Editing an antibody against a DUF1330 domain-containing protein

The binder, an antibody Fv, covers a mostly helical surface on a DUF1330 domain-containing protein from Hyphomicrobiales, where alanines, a leucine and a proline lie among longer polar side chains. All structures and binding changes here are predictions, not measurements.

Target: MPKAYWVVTYRSVTNPAAWEAYAKLAKPAIAEAGGRFLALTQPAKVYESGMNQRVVLVEFDNLEKAIACHDTPGYAAALKALGTGNVERDLRIVEGAA

Starting design: VH: EVQLVESGGGLVQPGGSLRLSCAASGYTNGITLINWVRQAPGKGLEWVGDIIFLVDVINYNQNFKDRFTISRDKSKNTAYLQMNSLRAEDTAVYYCARWDFGGKASSLEAYWGQGTLVTVSS VL: DIQMTQSPSSLSASVGDRVTITCRASESIDKYSALFINWFQQKPGKAPKLLIYSASKLQSGVPSRFSGSGSGTDFTLTISSLQPEDFATYYCHQLSGDRAAFGQGTKVEIK

A model of the two together, with the target as the first chain:
């Protein structure tokens, strides 16, 4: 089974406190669902249309686990803490190369 | 065993204030959301607001945002609902409801207190 | 705020009947954002009790005659064989982001 990944790129964080509350809940929820953080940082370099904003990479054993993580009650609580309008981000779940 | 005890209800005149308390006990390994929900006599349930206890994130029903404030005291394991500028239509049983997202983020448990009556009347 | 509209507001049924209650959200409840649709039962003079969470998941200790389904804006609670103890008012409830709401309730009366 190929690994799977959450690929999260931020465009803006207009309310950093809301993001910190989200992260405090999201990190344990993702870990419990079997996610392993490969990156959680600002970019070291930015090219072309890239943005100097946080990038998060999470690895899962397979696509089913990666998708299921997003739909857990624990992650829902984290999203409730994040609220609406406090960040702008792109979250994609992808299967890794064979 | 989870137990919720609401207190602070009673009779108050219009324009007055009350603070309700919701003391929680019992084991949890998860994320706790405390809800305030009210029910006027003969009416349905109305969500007042909630708080994610660990991170102190608070959300309100817009109808109450101007007059009601939710808070918590982590050391006492207690949530509060401060109600100001009370009106006759605020007369209701006020429940606290606790939702625990289990230690494994795959489950939900819900607990309700017995409710505390608030009567706003001259 | 999101409004939840239940139908019917009340119904009468006999023991053994199949009962269906529907709930419509004023805005789409998007499953990929982990929004929750829940169903509660309330008997006179008592606090509500959770039956179904996440639209279709049965709470521990709740009889299997209760089930939930739906997606998008439309959700259903079904009681497959109504029992005398199921006389109650039922509420749908949604939890999404920074908001929550209850439906108006459906009173189930035993004929």
């Amino acid at each position: 089974m190929p690994k799977a990944y959450w690929v999260v790129t931020y465009r803006s964080v207009t309310n950093p406190a809301a993001w910190e509350a989200y992260a405090k809940l999201a990190k344990p929820a993702i870990a419990e669902a079997g996610g392993r953080f490969l990156a959680l940082t600002q970019p070291a370099k930015v090219y072309e249309s890239g943005m100097n904003q946080r990038v998060v990479l999470v690895e899962f054993d397979n696509l089913e686990k990666a998708i299921a993580c997003h739909d857990t009650p624990g992650y829902a609580a984290a999203l409730k803490a994040l609220g609406t309008g406090n960040v702008e981000r792109d979250l994609r779940i992808v299967e890794g190369a064979a | 065993e989870v137990q919720l005890v609401e207190s602070g209800g009673g009779l108050v005149q219009p324009g007055g204030s009350l603070r309700l308390s919701c003391a929680a006990s019992g084991y949890t390994n998860g994320i706790t959301l405390i809800n305030w929900v009210r029910q006027a006599p003969g009416k349905g349930l109305e969500w007042v607001g909630d708080i994610i206890f660990l991170v102190d994130v608070i959300n309100y029903n817009q109808n109450f945002k101007d007059r009601f404030t939710i808070s918590r005291d982590k050391s006492k394991n207690t949530a509060y609902l401060q109600m100001n500028s009370l009106r006759a239509e605020d007369t209701a049983v006020y429940y606290c409801a606790r939702w625990d997202f289990g230690g494994k983020a795959s489950s939900l448990e819900a607990y309700w207190g017995q409710g505390t009556l608030v009567t706003v009347s001259s | 705020d999101i409004q939840m509209t239940q139908s019917p507001s009340s119904l009468s049924a006999s023991v053994g009947d199949r009962v269906t209650i529907t709930c419509r959200a004023s805005e789409s409840i998007d499953k990929y954002s982990a929004l929750f649709i829940n169903w509660f039962q309330q008997k006179p003079g008592k606090a509500p009790k959770l039956l179904i969470y996440s639209a279709s998941k049965l709470q521990s200790g709740v009889p299997s005659r209760f089930s939930g389904s739906g997606s998008g804006t439309d959700f259903t609670l079904t009681i497959s064989s109504l029992q005398p103890e199921d006389f109650a008012t039922y509420y749908c409830h949604q939890l999404s982001g920074d908001r929550a709401a209850f439906g108006q309730g459906t009173k189930v009366e035993i004929k």

Numbering is sequential along each chain. H: and L: mark the binder's heavy and light chains, and unprefixed residues belong to the target. Each round edits the baseline, the best design so far.

Round 1 tries H:I52V + H:V55Y + L:R99W. H:Ile52 rests against Leu25, Lys80 and Ala81, H:Val55 meets Ala21, Lys24 and Leu25, and L:Arg99 grazes Lys80. Once these edits are made, the predicted interaction is severely undermined. No reliable complex emerges. Shortening one nonpolar side chain while enlarging its neighbor may spoil the fit around Leu25, though the tryptophan could also be responsible.

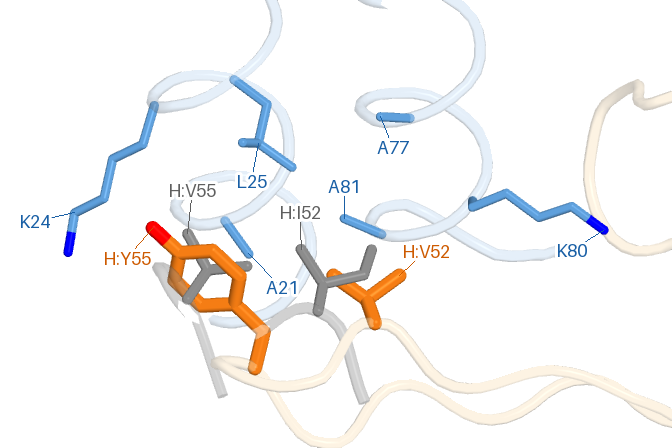
H:V55Y and H:I52V near Ala21, Leu25 and Ala81, with old side chains gray, new ones orange and target residues blue. Each close-up shows one of several predicted models, with close polar atoms joined by dashes; only those that persist from model to model count as bonds in the text.

Round 2 tries H:F101L + L:D98S. H:Phe101 lies against Pro73 and Ala77, while L:Asp98 skims Lys80, Gly83 and Thr84. The pair makes the binder bind better in the prediction and enters the baseline. H:Leu101 keeps both contacts with less bulk, and L:Ser98 gains a backbone hydrogen bond with Lys80. Either could explain the gain.

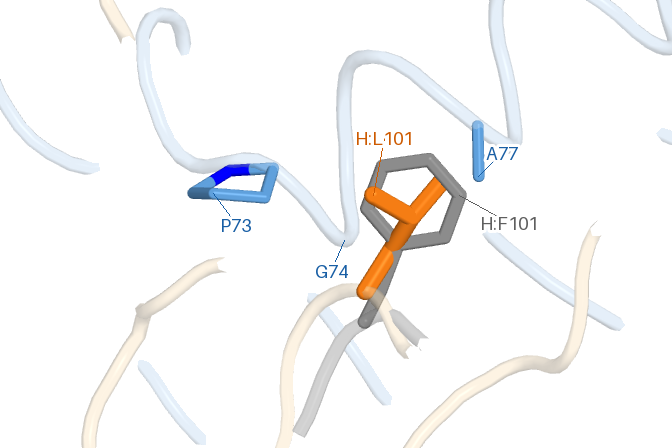
H:F101L beside Pro73, Gly74 and Ala77.

Round 3 tries H:L54S + H:N59W + L:S98M. H:Leu54 contacts Lys24, H:Asn59 just reaches Lys80, and L:Ser98 has its backbone bond there. Introduced into the baseline, the set produces a predicted gain in binding and is carried forward. H:Trp59 covers Lys80 and Gly83 and hydrogen-bonds to the Lys80 backbone. L:Met98 retains the backbone bond and spreads over Leu79, Lys80, Gly83 and Thr84. Glycine leaves room for large partners to approach, and the added burial probably outweighs the losses: H:Ser54 only brushes Leu25, H:Leu101 leaves Ala77, and L:Leu95 leaves Lys80.

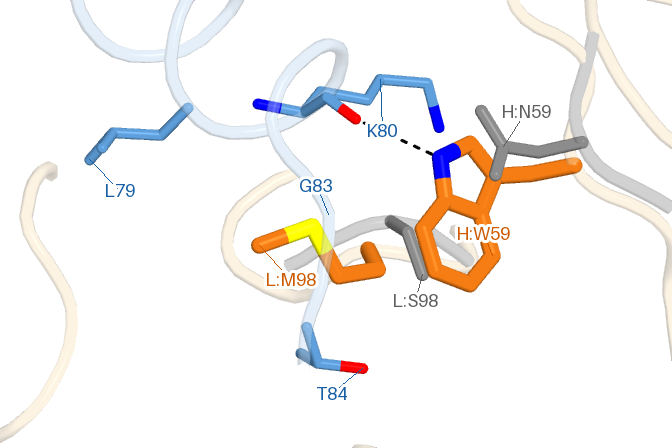
L:S98M and H:N59W around Leu79, Lys80, Gly83 and Thr84.

Round 4 tries H:L33W + H:V57W + H:G102V. H:Leu33 leans on Lys80, H:Val57 sits against Ala81, and H:Gly102 grazes Pro73 and Gly74. With these edits, the predicted verdict is severe impairment. The model cannot place the binder with confidence. All three add bulk near the target, so crowding is plausible.

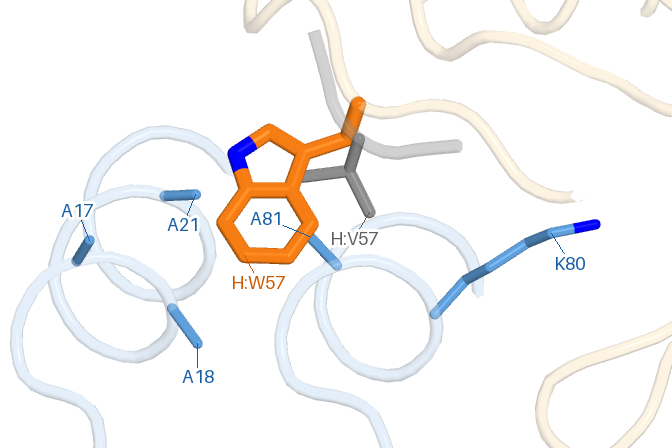
H:V57W near Ala21, Lys80 and Ala81.

Round 5 tries H:W59N + H:S107G + L:M98D. H:Trp59 and L:Met98, which flank Lys80, return to their starting identities, and H:Ser107 has only a faint contact with Pro73. From what the model says, this greatly diminishes binding. H:Asn59 hardly reaches Lys80, and H:Gly107 remains marginal. L:Asp98 contacts Gly83 and hydrogen-bonds to Thr84, but gives up Leu79 and Lys80. Some contacts return elsewhere without compensating, which suggests that the two large side chains matter, although the glycine may contribute to the loss.

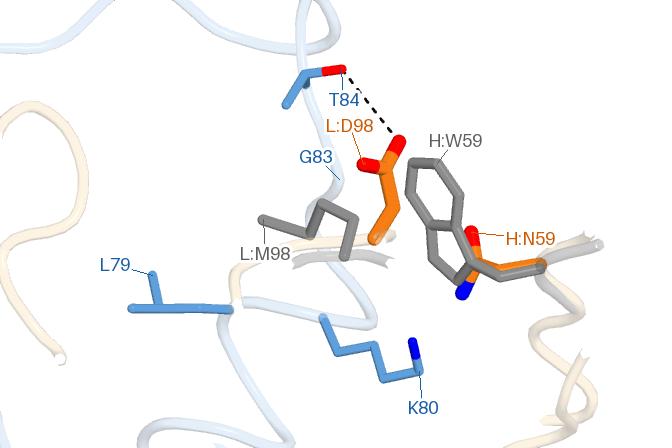
L:M98D and H:W59N beside Leu79, Lys80, Gly83 and Thr84.

Round 6 tries H:A105Q + L:F36N. H:Ala105 has no consistent target contact, and L:Phe36 now only skims Pro73. Once both edits are made, the predicted interaction is strengthened, and they join the baseline. H:Gln105 still has no regular partner, but L:Asn36 hydrogen-bonds to the Asp71 backbone. L:Ala34 gains a backbone bond with Asp71, H:Ser106 meets Thr72 and H:Leu108 meets Pro73, while H:Val55 loses Lys24. Replacing an underused ring with a small amide may let the loops settle closer, though an indirect effect of the glutamine remains possible.

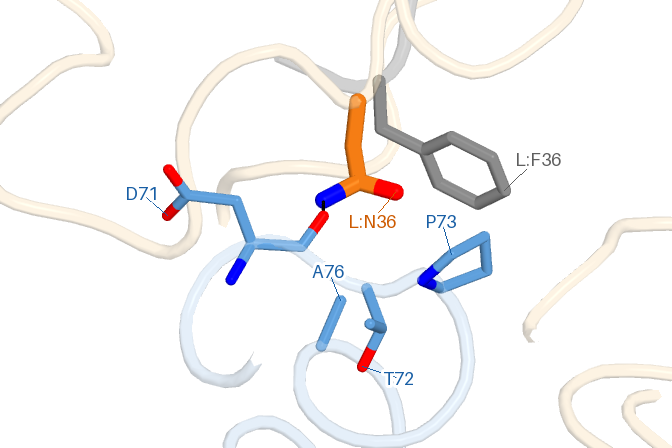
L:F36N near Asp71, Thr72, Pro73 and Ala76.

Round 7 tries H:S107I + L:S33Y. H:Ser107 brushes Pro73, while L:Ser33 hydrogen-bonds to the His70 backbone and nestles against Ala76. These edits make the binder bind far worse in the prediction. No dependable pose is found. Tyrosine probably cannot fit where serine approaches the backbone so closely, and isoleucine may add crowding.

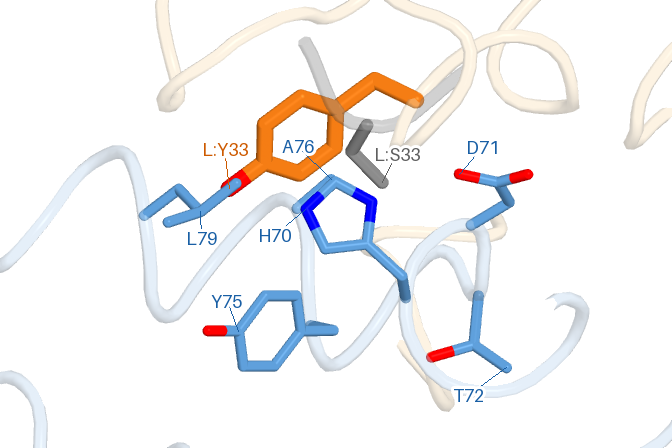
L:S33Y laid onto the baseline's pose near His70, Asp71 and Ala76.

Round 8 tries H:V57I + L:A34I. H:Val57 contacts Ala81, and L:Ala34 makes its backbone bond with Asp71. Introduced into the baseline, the pair produces a large predicted loss in binding. H:Ile57 keeps Ala81, but L:Ile34 only grazes Asp71. The L:Asn36 hydrogen bond disappears too, as do the contacts of L:Ser33 with Ala76 and H:Ser106 with Thr72. This pattern suggests that the branched side chain at L:34 displaces its loop.

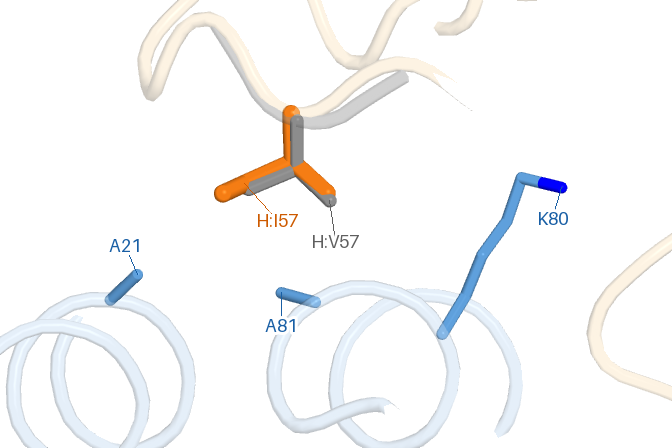
H:V57I near Ala21, Lys80 and Ala81.

Round 9 tries H:L101G + H:S106Y + L:S54T. H:Leu101 rests on Pro73, H:Ser106 on Thr72, and L:Ser54 just reaches Pro73. If these are introduced, the expected result is strong impairment. H:Gly101 only skims Pro73 and Gly74, H:Tyr106 keeps Thr72, and L:Thr54 brushes Asp71. H:Val55 trades Ala21 for Lys24, H:Ile31 loses Ala77, and the L:Asn36 bond breaks. Removing nonpolar cover from the proline may unsettle the wider interface.

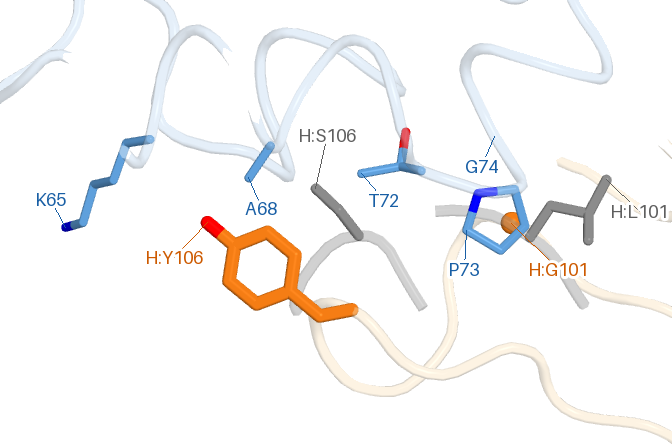
H:S106Y and H:L101G near Thr72, Pro73 and Gly74, with the old binder laid onto the new pose.

Round 10 tries H:D50N + H:L108F. H:Asp50 forms a salt bridge with Lys80, and H:Leu108 lies against Pro73. According to the model, the pair sharply diminishes binding. The complex has no trustworthy arrangement. Neutral asparagine cannot balance the charge of a largely enclosed lysine, a likely cost, but the phenylalanine might also crowd Pro73.

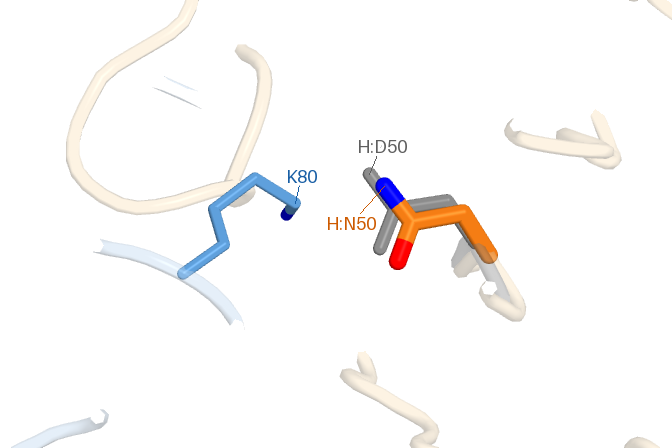
H:D50N laid onto the baseline's pose beside Lys80.

Round 11 tries H:L101F + H:K104S. H:Leu101 contacts Pro73, and H:Lys104 lightly touches Glu32. Once these edits are made, the predicted interaction is undermined. H:Phe101 reaches Pro73, Gly74 and Ala77, and further contacts appear at Lys24 and Asp71, while H:Ser104 has no lasting partner. The wider contact does not explain the decline. Leucine may simply fit better, consistent with round 2, or the attraction between H:Lys104 and Glu32 may matter.

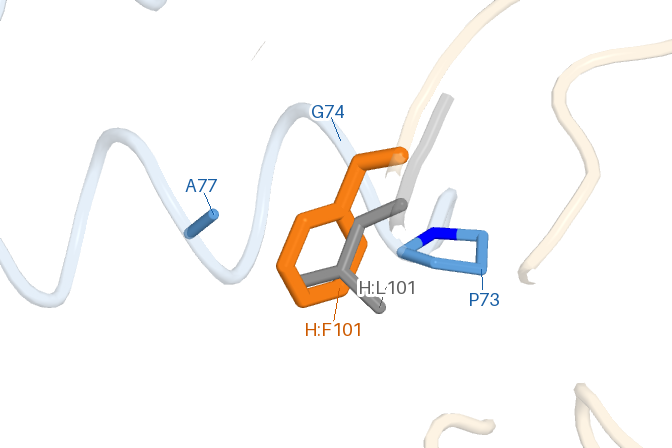
H:L101F beside Pro73, Gly74 and Ala77.

Round 12 tries H:V57Y + L:Y32K. H:Val57 sits against Ala81, and L:Tyr32 grazes His70 and Asp71. The edits make the binder bind much worse in the prediction. Its placement becomes uncertain. Every enlargement of H:Val57 has accompanied a large loss, hinting at limited room, though each came with other edits.

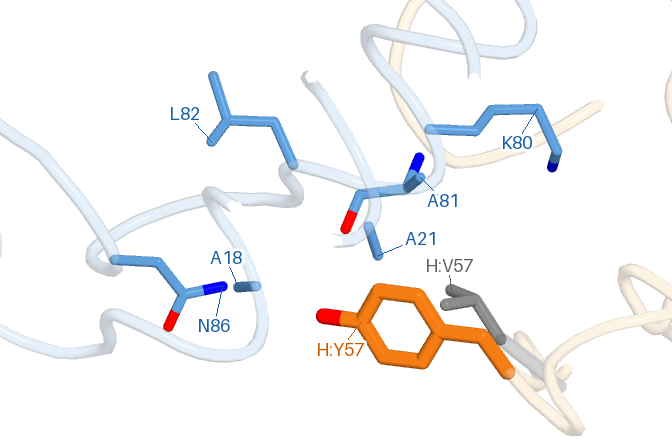
H:V57Y laid onto the baseline's pose near Ala21, Lys80 and Ala81.

Round 13 tries H:W59D + H:K104G. H:Trp59 covers Lys80 and Gly83 and bonds to the Lys80 backbone, while H:Lys104 brushes Glu32. Introduced into the baseline, the pair produces a steep predicted loss in binding. The binder adopts a different pose, with H:Asp59 forming a salt bridge to Lys80 and H:Gly104 skimming Val87, Glu88 and Arg89. A charge pair apparently cannot replace the broad surface of tryptophan, although the glycine may also loosen its loop.

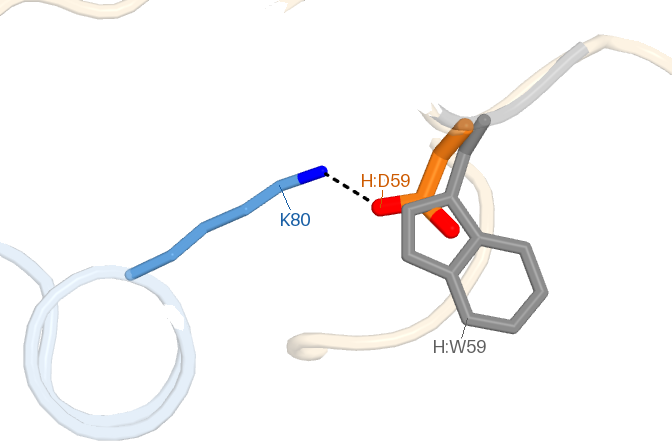
H:W59D beside Lys80, with the old binder laid onto the new pose.

Round 14 tries H:I52Y + H:K104Y. H:Ile52 spans Leu25, Lys80 and Ala81, and H:Lys104 just reaches Glu32. If both are introduced, the computed verdict is severe impairment. No convincing complex results. Together with the valine in round 1, this suggests that H:52 needs isoleucine's particular size, though neither change is tested alone.

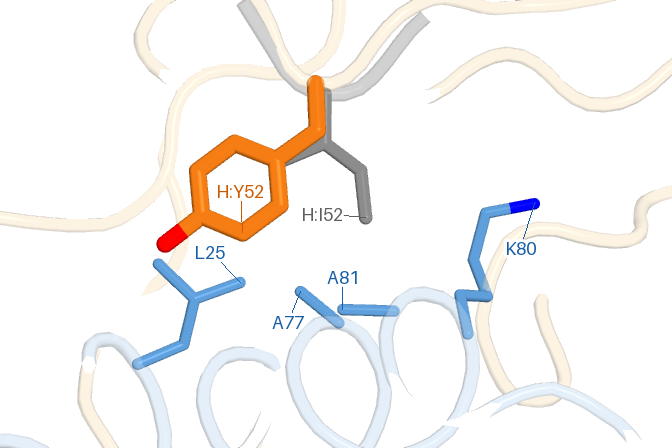
H:I52Y laid onto the baseline's pose among Leu25, Ala77, Lys80 and Ala81.

Round 15 tries H:W59Q + L:S33H. H:Trp59 holds Lys80 and Gly83, while L:Ser33 bonds to the His70 backbone and touches Ala76. From what the model says, the pair greatly diminishes binding. The pose changes, H:Gln59 only grazes Lys80, and L:His33 has no stable contact. Weakening two separate anchors probably lets the binder shift.

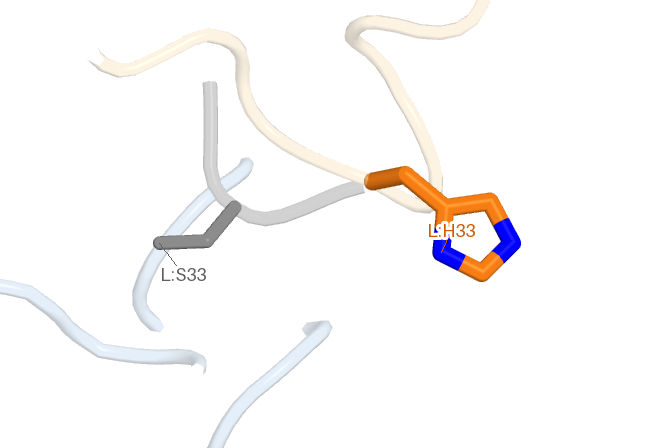
L:S33H, with the old binder laid onto the new pose and no target residue close enough to draw.

The best design is the baseline from round 6, predicted to bind far better than the start and with a confidently modelled interface. It carries H:L54S + H:N59W + H:F101L + H:A105Q + L:F36N + L:D98M.

Final design: VH: EVQLVESGGGLVQPGGSLRLSCAASGYTNGITLINWVRQAPGKGLEWVGDIIFSVDVIWYNQNFKDRFTISRDKSKNTAYLQMNSLRAEDTAVYYCARWDLGGKQSSLEAYWGQGTLVTVSS VL: DIQMTQSPSSLSASVGDRVTITCRASESIDKYSALNINWFQQKPGKAPKLLIYSASKLQSGVPSRFSGSGSGTDFTLTISSLQPEDFATYYCHQLSGMRAAFGQGTKVEIK

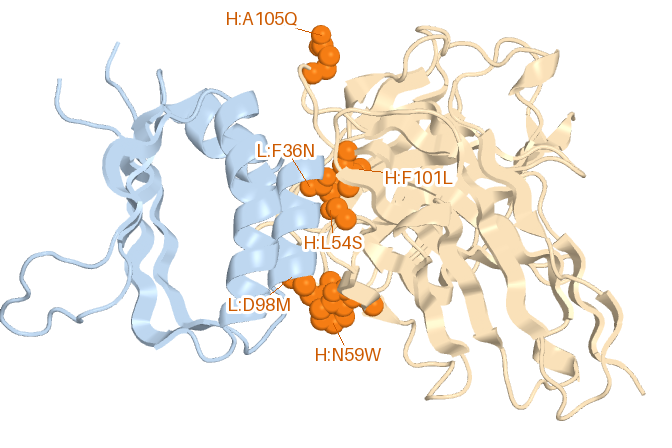
The whole final complex, with the target pale blue, the binder pale orange and side chains that differ from the start as orange spheres.

The predictions favor a binder that surrounds Lys80, with a negative charge at H:Asp50, aliphatic contact from H:Leu33, and large side chains at H:Trp59 and L:Met98 that extend to Gly83. Around Ala21, Leu25, Ala77 and Ala81, they favor the moderate, branched nonpolar residues H:Ile31, H:Ile52, H:Val55 and H:Val57. Pro73 appears to suit leucines at H:101 and H:108. His70 and Asp71 are best met by the small residues L:Ser33, L:Ala34 and L:Asn36, which make hydrogen bonds involving the backbone.

The predictions argue against adding bulk at L:33, L:34 or H:57, resizing H:Ile52, neutralizing H:Asp50, stripping the side chain from H:101, or trading H:Trp59 for a smaller polar residue. Because every round combines edits, these preferences are inferences about individual positions.